Side-chain swaps in a minibinder designed against a NimA-like flavoprotein

The target was an FMN-containing, nitroimidazole reductase NimA-like flavoprotein from Actinomycetes, a member of the pyridoxamine 5'-phosphate oxidase superfamily. Its site combined helical segments, a strand edge and adjoining loops.

Target sequence: MTTTPLSPTDRSRVRRHRDRQREDRAELHAVLDEALVAHLGRVVDGEPVVLPTLHARVGEVLYLHGSSGAASLRGDEPVCVTVTVLDGLVYARRWFTQSANYRSAVVRGRARRVTDTGEVLGALRALVTRVAPGQEDHAEPPSRRELAATAVIAVDLAEASVKARSGPPGDAEAVAAGDHRWAGVVGLATRVTGVTTCPALPADTPVPAHVPTG

Starting 94-residue binder: NSYSLQGGLLIIDFPDINSRLAAYIEGKDKLMILYFADGSSEANYEIEIPKDDKDAFLEALEEIEEEQGVEFEDKGEIVKLLEELVKEWDKENQ

Computed backbone of the complex, before any changes:
């Protein structure tokens, strides 16, 4: 178990909501491992570009692979990666105190284009495990042609911050002033809604045990 | 520039032109050379030559340069890497 704080540099600090700051590296890993979508931020011709991409953490390295951003990256450029898990909607008494319960991470670093084929294979395996657990041992590994077409980038997790909010609406003092309107938290979760077998297969094809069903 | 030669696959990345050259042996005697332009995930050009025809290696690179409008900075080094790929393949498949 690591107790190393997240990067405490000025730009990695959570400046506006210090009470929500999470410095525990285990919390960083947990958010990165739970989030299903990452957003990759770049600067292209002086303009910000933010695109969704696939991600997987292996130790202290975050690997990215996706259709639109990672393949065009040159090595050694600054990037920013964010992930968010939305845990609830906060129904507060005042517009000013409306909020959400969430866990998020911001990773800042420089992109490294992965050139070692062994590292690419490891990253691809981690990506499959992340998006479809168990499928990494069920599906076919990439061919040489598929590997030739693959681009993976790596970002070190040395400079990262975690921000989270949990708990009830932040305006509870209003009750003492006579404001008894309902306020509370509507919990949210991402869930499996069903399994649809590929239509090219017989409808009664057994679903492997590693596939989540709900 | 950076390269990897592992598992019978040669990858050479050219960051200045955001391009990739890849090569591998298919079957038992064909050297496949693929060129990916501008971050493409599909080969823009593909050449198949006999793996033992070393004189064709440079010609293949020059054909890619002509067809794709690019200039590889150090073709001599690329040819050496292709020769190493073939040598490693021969060692493992003889």
């Amino acid at each position: 178990m690591t107790t190393t704080p997240l990067s405490p540099t000025d730009r990695s600090r959570v400046r506006r909501h210090r009470d929500r700051q999470r410095e525990d590296r285990a919390e960083l890993h947990a958010v990165l491992d739970e989030a299903l979508v990452a957003h990759l931020g770049r600067v292209v011709d002086g303009e910000p570009v933010v695109l969704p991409t696939l991600h997987a953490r292996v130790g202290e390295v975050l690997y990215l692979h996706g259709s639109s951003g990672a393949a065009s990256l040159r090595g050694d450029e600054p990037v920013c990666v964010t992930v968010t898990v939305l845990d609830g909607l906060v129904y507060a008494r005042r517009w000013f105190t409306q909020s959400a319960n969430y866990r998020s991470a911001v990773v800042r670093g420089r992109a490294r284009r992965v050139t070692d084929t062994g590292e690419v294979l490891g990253a691809l395996r981690a990506l499959v495990t992340r998006v479809a657990p168990g499928q990494e041992d069920h599906a076919e590994p990439p061919s040489r042609r598929e590997l030739a077409a693959t681009a993976v980038i790596a970002v070190d997790l040395a400079e990262a911050s975690v921000k989270a909010r949990s708990g009830p609406p932040g305006d509870a003092e209003a009750v003492a002033a006579g404001d008894h309107r309902w306020a509370g938290v509507v919990g949210l979760a991402t869930r499996v809604t069903g399994v649809t077998t590929c239509p090219a297969l017989p409808a009664d094809t057994p679903v492997p045990a590693h596939v989540p069903t709900g | 520039n950076s390269y990897s030669l592992q598992g019978g696959l040669l990858i050479i990345d050219f960051p200045d032109i955001n391009s990739r050259l890849a090569a591998y042996i298919e079957g038992k005697d064909k050297l496949m050379i693929l060129y990916f332009a501008d971050g493409s995930s599909e080969a823009n050009y593909e050449i198949e030559i006999p793996k033992d025809d070393k004189d064709a290696f440079l010609e293949a690179l020059e054909e890619i340069e002509e067809e794709q409008g690019v200039e590889f900075e150090d073709k001599g080094e690329i040819v050496k890497l292709l020769e190493e790929l073939v040598k490693e393949w021969d060692k493992e498949n003889q």

On the target, Arg113 led into a loop spanning Val114 to Asp116 and a helix bearing Thr117, Gly118 and Leu121. Helical residues Arg144, Arg145 and Leu147 to Ala149, with loop residues Thr150 and Ser72 to Arg74, completed the site. All structures and binding outcomes were computed, not measured. Each round made one swap in the parent, the best design up to that point.

In round 1, the predicted verdict on p.Asp13Met was destabilizing for binding. Asp13, on the binder's second strand, had formed a salt bridge with target Arg113, whereas the methionine variant could not be placed reliably on the target. Loss of the negative charge was a plausible cause, and the parent was kept.

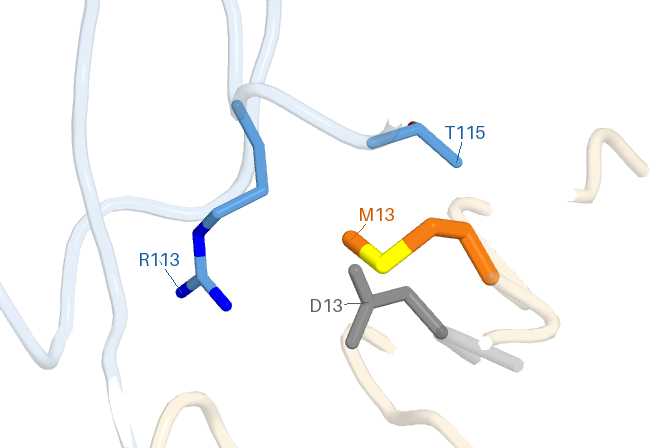
The p.Asp13Met swap beside target Arg113 and Thr115, with the old side chain in gray, the new one in orange and target residues in blue. In every panel, a dashed line is a polar contact in that particular model; the text follows the consensus of the predictions, so the two can differ.

With p.Ile11Val in round 2, binding would probably be improved. On the second strand, isoleucine had grazed target Leu147 and Ala148, while valine grazed Thr115 and Thr117. Binder Ser2 and Ser4 gained contact with target Thr115, and binder Asp13 gained a hydrogen bond to it while losing its salt bridge. The shorter side chain may have let the sheet settle against Thr115. This variant became the parent.

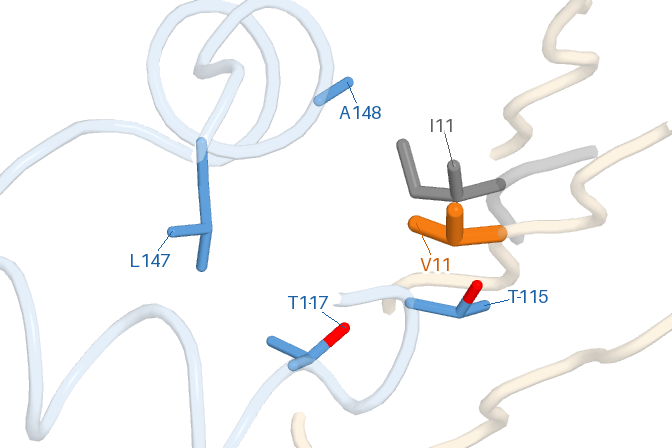
The p.Ile11Val swap with target Thr115, Thr117, Leu147 and Ala148.

The modeled complex in round 3 suggested that p.Glu88Ala left binding about the same as in the parent. Neither residue at this position in the binder's second helix made lasting contact with the target, consistent with the lack of effect. Glu88 was retained.

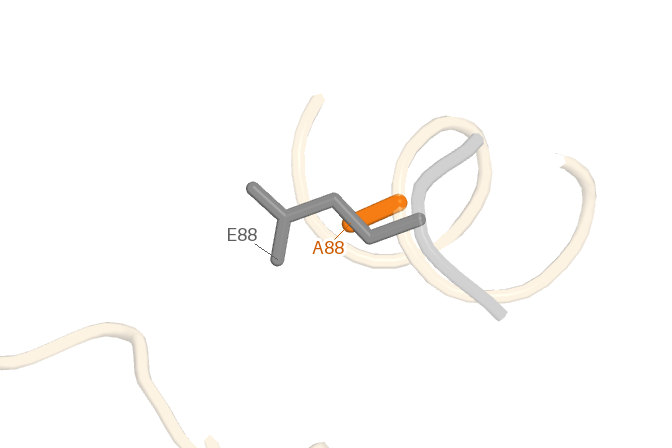
The p.Glu88Ala swap, with no target residue near enough to be drawn.

For p.Glu46Gln in round 4, the computed effect on binding was essentially null. The salt bridge from the binder's fifth strand to target Arg145 became a hydrogen bond. A neutral polar partner apparently served this arginine about as well as a charged one, and the parent stayed in place.

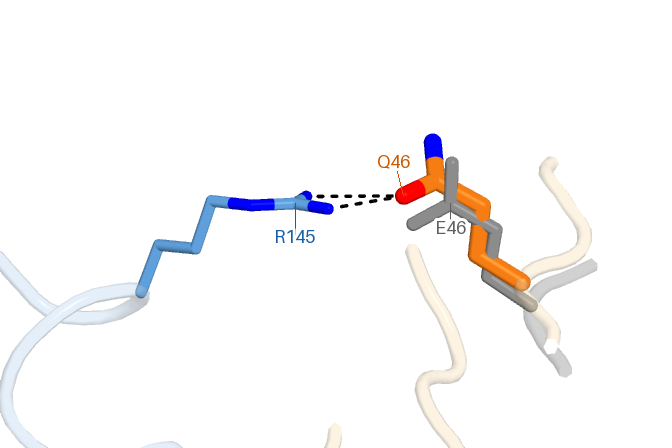
The p.Glu46Gln swap next to target Arg145.

In the p.Arg20Asn variant of round 5, predicted recognition of the target was far poorer. From the binder's third strand, Arg20 had hydrogen-bonded to the backbone of target Val114, Ala148 and Thr150, despite lying near the positive charge of Arg113. With asparagine, no dependable binding arrangement emerged. Its amide can donate hydrogen bonds but was probably too short to span those backbone groups, and the swap was dropped.

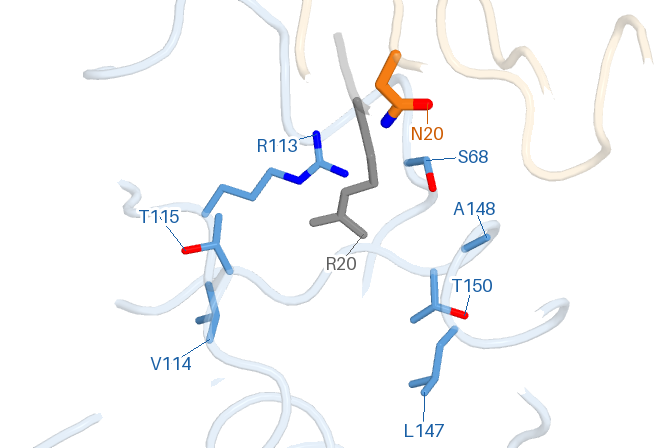
The p.Arg20Asn swap among target residues including Arg113, Val114, Ala148 and Thr150.

According to the round 6 prediction, p.Tyr3Ala appeared to compromise binding. Tyr3, on the binder's first strand, had only brushed target Thr115, and alanine made no persistent contact. Binder Gln6 lost its hydrogen bond to target Asp116, while the backbone of binder Ile25 gained one to target Arg144. The ring may have helped position the first strand, since its own contact seemed too slight to explain the loss. Tyr3 was kept.

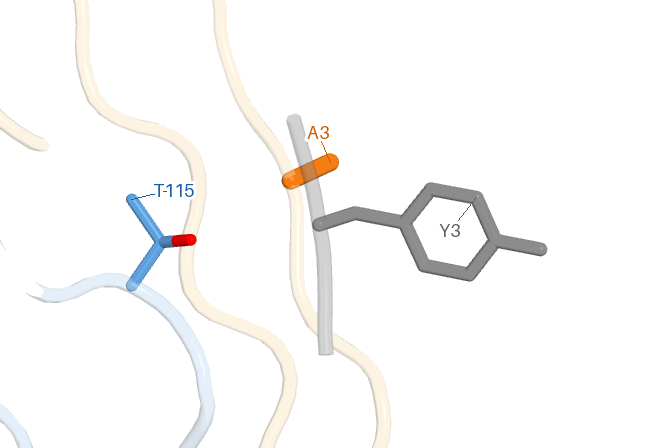
The p.Tyr3Ala swap near target Thr115.

Round 7 introduced p.Pro15Glu, which was predicted to be stabilizing for binding. Neither proline nor glutamate in this binder loop engaged the target consistently, so the contacts did not explain the gain. A freer backbone or added negative charge near an arginine-rich site could have contributed. The swap was carried forward.

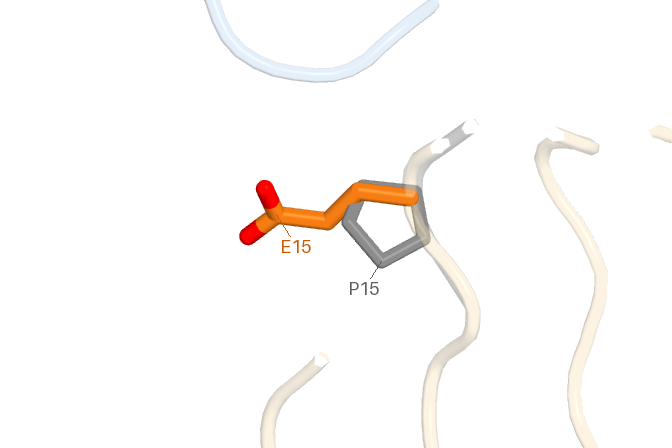
The p.Pro15Glu swap, with no target residue within drawing range.

With p.Asp13Ser in round 8, binding would probably be severely compromised. In this parent, Asp13 lay against target Arg113 and Thr115, again forming a salt bridge with the former and hydrogen-bonding to the latter. Serine kept only the packing against Thr115. Binder Phe14 and Asn18 picked up contacts with target Arg113, but binder Ser2, Leu9 and Arg20 lost theirs with target Thr115, Arg144 and Val114, respectively. A small hydroxyl apparently could not replace the carboxylate, and Asp13 stayed.

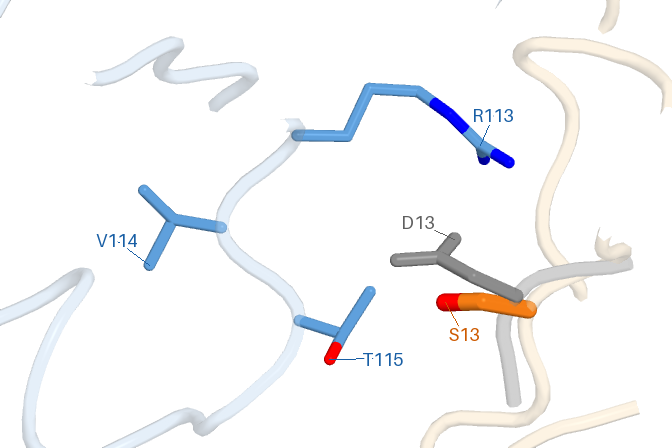
The p.Asp13Ser swap with target Arg113, Val114 and Thr115.

The round 9 model suggested that p.Asp13Asn greatly loosened binding relative to the parent. Asparagine preserved the packing and hydrogen bond with target Thr115 but lost Arg113. Binder Ser2 gained a hydrogen bond to target Thr115, while binder Leu9, Val11 and Arg20 lost contact with target Arg144, Thr115 and Val114, respectively. Because asparagine nearly matches aspartate in shape, the result pointed to charge, which methionine and serine also lacked. The parent was unchanged.

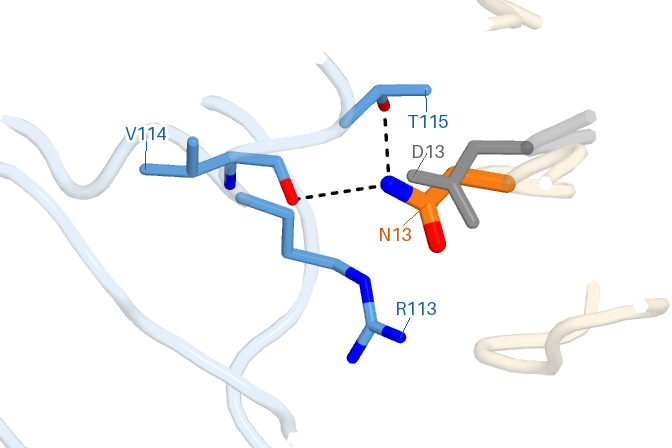
The p.Asp13Asn swap beside target Arg113, Val114 and Thr115.

The computed effect of p.Leu9Trp on binding in round 10 was strongly unfavorable. Leu9, on the binder's second strand, had nestled against target Arg144, Leu147 and Ala148, whereas the tryptophan variant yielded no trustworthy complex. The rigid indole was probably too large for a space that suited leucine, and it was not adopted.

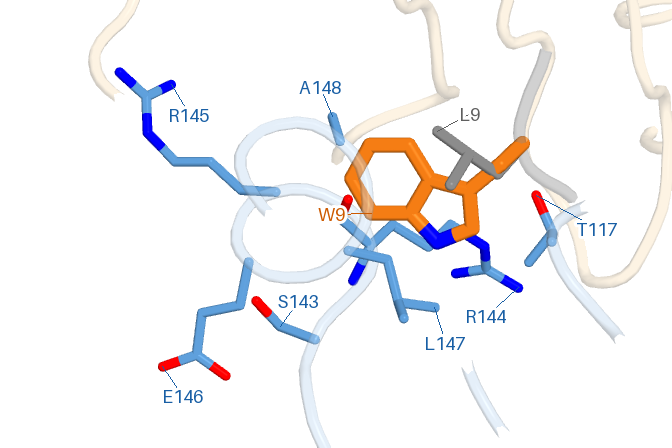
The p.Leu9Trp variant laid onto the parent's pose, with target residues including Arg144, Leu147 and Ala148.

In the p.Gly7Tyr variant of round 11, modeled recognition of the target was better. Gly7, in the loop after the binder's first strand, had offered a backbone hydrogen bond to target Arg144. Tyrosine kept that bond and rested against target Thr117, Gly118 and Leu121, although binder Gln6 lost its packing with Thr117. The ring likely covered helix surface that glycine could not reach. This variant became the parent.

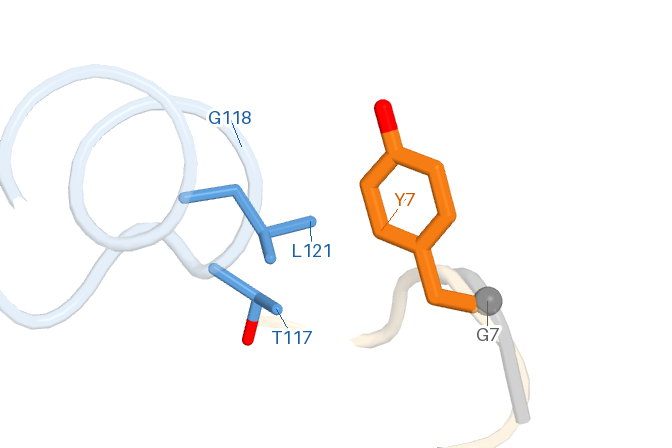
The p.Gly7Tyr swap with target Thr117, Gly118 and Leu121.

By the round 12 calculation, p.Asp16Glu appeared neutral for binding. Aspartate in this binder loop had no regular target partner, and the longer glutamate only just reached target Arg74. Binder Val11 lost contact with target Thr115, and binder Asn18 lost a hydrogen bond to target Arg113. These shifts brought no clear net change, so Asp16 remained.

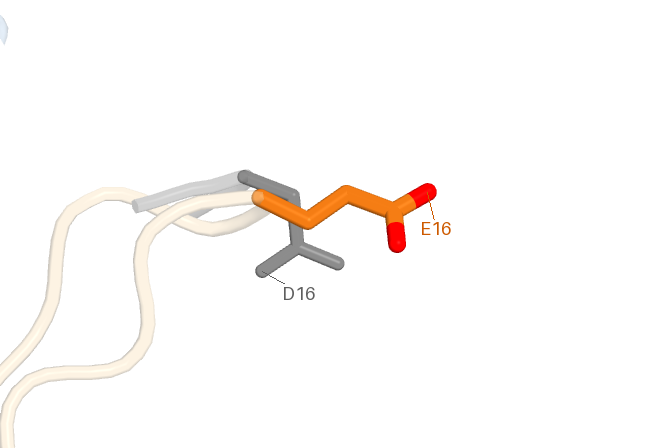
The p.Asp16Glu swap, with no target residue close enough to be shown.

In round 13, p.Arg20Phe was predicted to be strongly destabilizing for binding. Arginine's hydrogen bonds to the backbone of target Val114, Ala148 and Thr150 gave way to a complex too uncertain to interpret. Phenylalanine supplied bulk but no side-chain donors, suggesting that filling the space was not enough. Arg20 was retained.

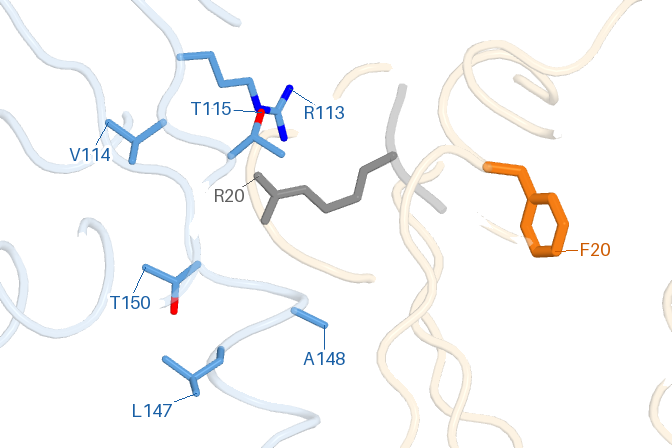
The p.Arg20Phe variant overlaid on the parent's pose, with target residues including Arg113, Val114, Ala148 and Thr150.

With p.Gln6Thr in round 14, binding would probably be little affected. Gln6, on the binder's first strand, had hydrogen-bonded to target Asp116, whereas the shorter threonine lightly touched Thr117 and Gly118. That hydrogen bond therefore seemed dispensable, but the swap offered no advantage and was set aside.

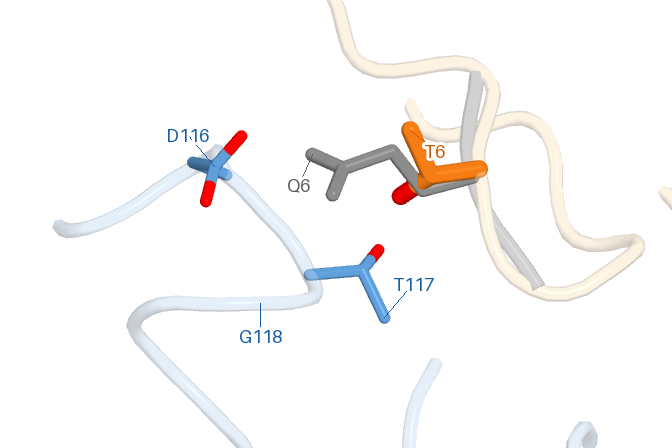
The p.Gln6Thr swap near target Asp116, Thr117 and Gly118.

The modeled complex in round 15 suggested that p.Ser41Gly did not appreciably change binding. Serine and glycine in this binder loop both made marginal contact with target Ala149, so the hydroxyl apparently contributed little. The parent was kept.

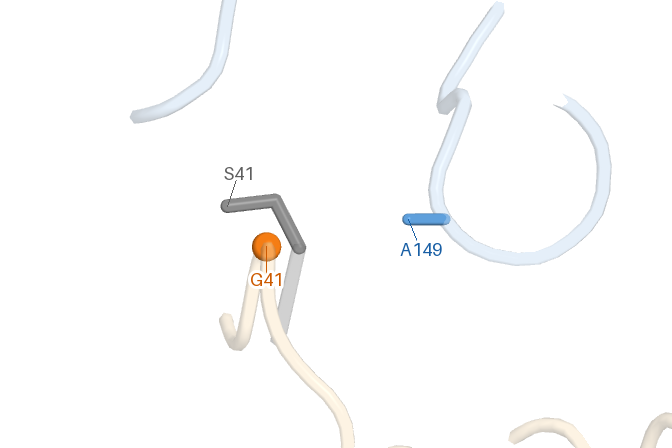
The p.Ser41Gly swap next to target Ala149.

For p.Tyr24Arg in round 16, the predicted effect on binding was highly unfavorable. Tyr24, on the binder's third strand, had lain against target Arg144 and Arg145, and the variant found no credible position on the target. An aromatic ring can pair well with arginine side chains, whereas another positive charge was probably repelled. Tyr24 stayed.

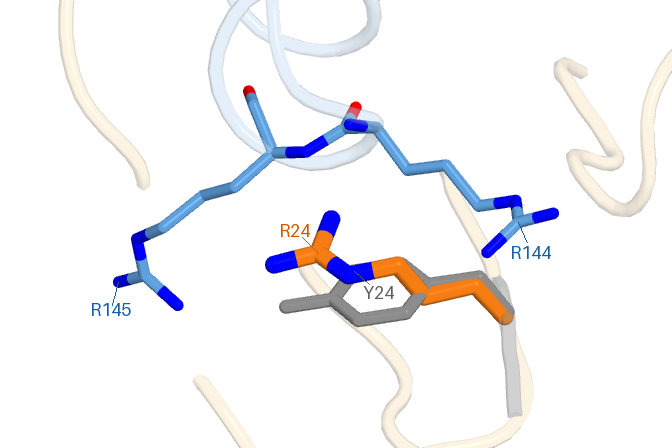
The p.Tyr24Arg variant laid onto the parent's pose beside target Arg144 and Arg145.

In the p.Phe36Ala variant of round 17, computed recognition of the target was poorer. Phe36, on the binder's fourth strand, had covered target Ala148 and Ala149, while alanine kept no stable contact. Binder Arg20 also lost its hydrogen bond to the target's Ala148 backbone. The ring probably both buried this small nonpolar patch and supported the arginine, and it was retained.

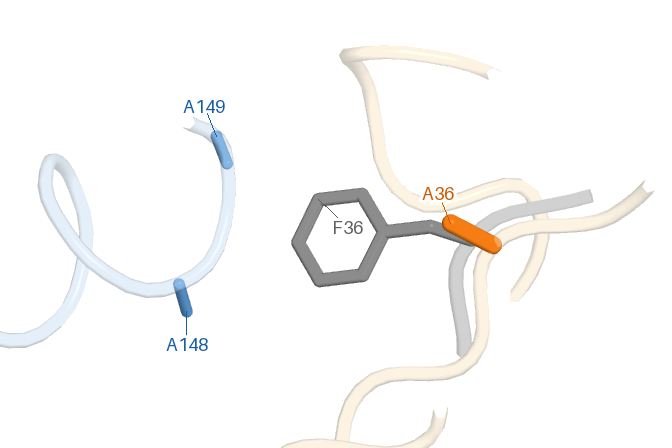
The p.Phe36Ala swap with target Ala148 and Ala149.

According to the round 18 prediction, p.Arg20Gly appeared to compromise binding severely. Glycine removed the side chain that had linked the backbone of target Val114, Ala148 and Thr150, and no convincing complex was obtained. Together with asparagine and phenylalanine, it suggested that this position needed both length and hydrogen-bond donors. The parent stood.

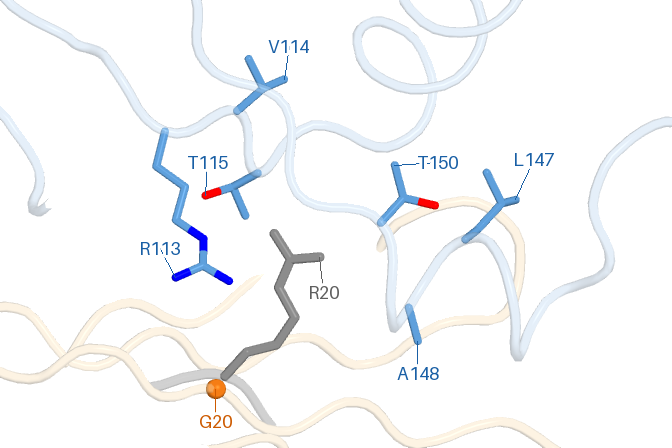
The p.Arg20Gly variant overlaid on the parent's pose, with target residues including Arg113, Val114, Ala148 and Thr150.

The best design overall carried p.Ile11Val, p.Pro15Glu and p.Gly7Tyr. It was predicted to bind far better than the starting design, and its interface was modeled with confidence.

Final binder sequence: NSYSLQYGLLVIDFEDINSRLAAYIEGKDKLMILYFADGSSEANYEIEIPKDDKDAFLEALEEIEEEQGVEFEDKGEIVKLLEELVKEWDKENQ

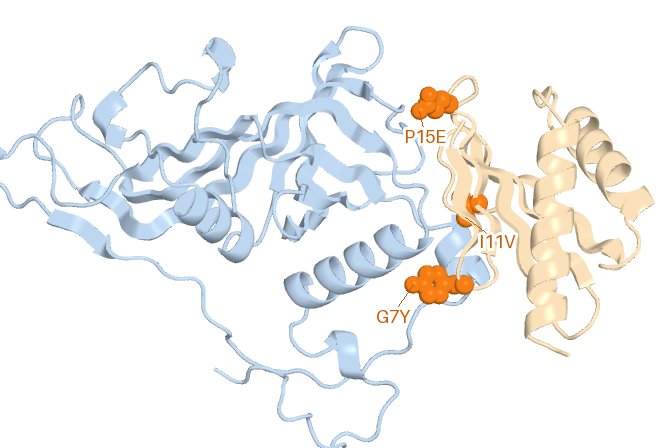
The whole final complex, with the target in pale blue, the binder in pale orange and side chains that differ from the start as orange spheres.

Overall, the predictions favored a binder that combined backbone recognition with well-fitted packing. Binder position 20 called for arginine, long enough to hydrogen-bond to the backbone of target Val114, Ala148 and Thr150. Position 13 called for negatively charged aspartate near target Arg113 and Thr115, although its salt bridge came and went between models and was absent from the final one. Aromatic rings were favored at binder position 7 against target Thr117, Gly118 and Leu121, at 24 against Arg144 and Arg145, and at 36 against Ala148 and Ala149. Moderately sized aliphatic residues suited the second strand, with leucine at 9 and valine at 11. Tyr3 and Glu15 were also preferred, for less evident reasons, while binder positions 6, 16, 41, 46 and 88 tolerated the swaps tried. The predictions argued against replacing Arg20, neutralizing Asp13, crowding position 9, trimming Tyr3 or Phe36 to alanine, and placing a positive charge at position 24 against the target's arginine pair.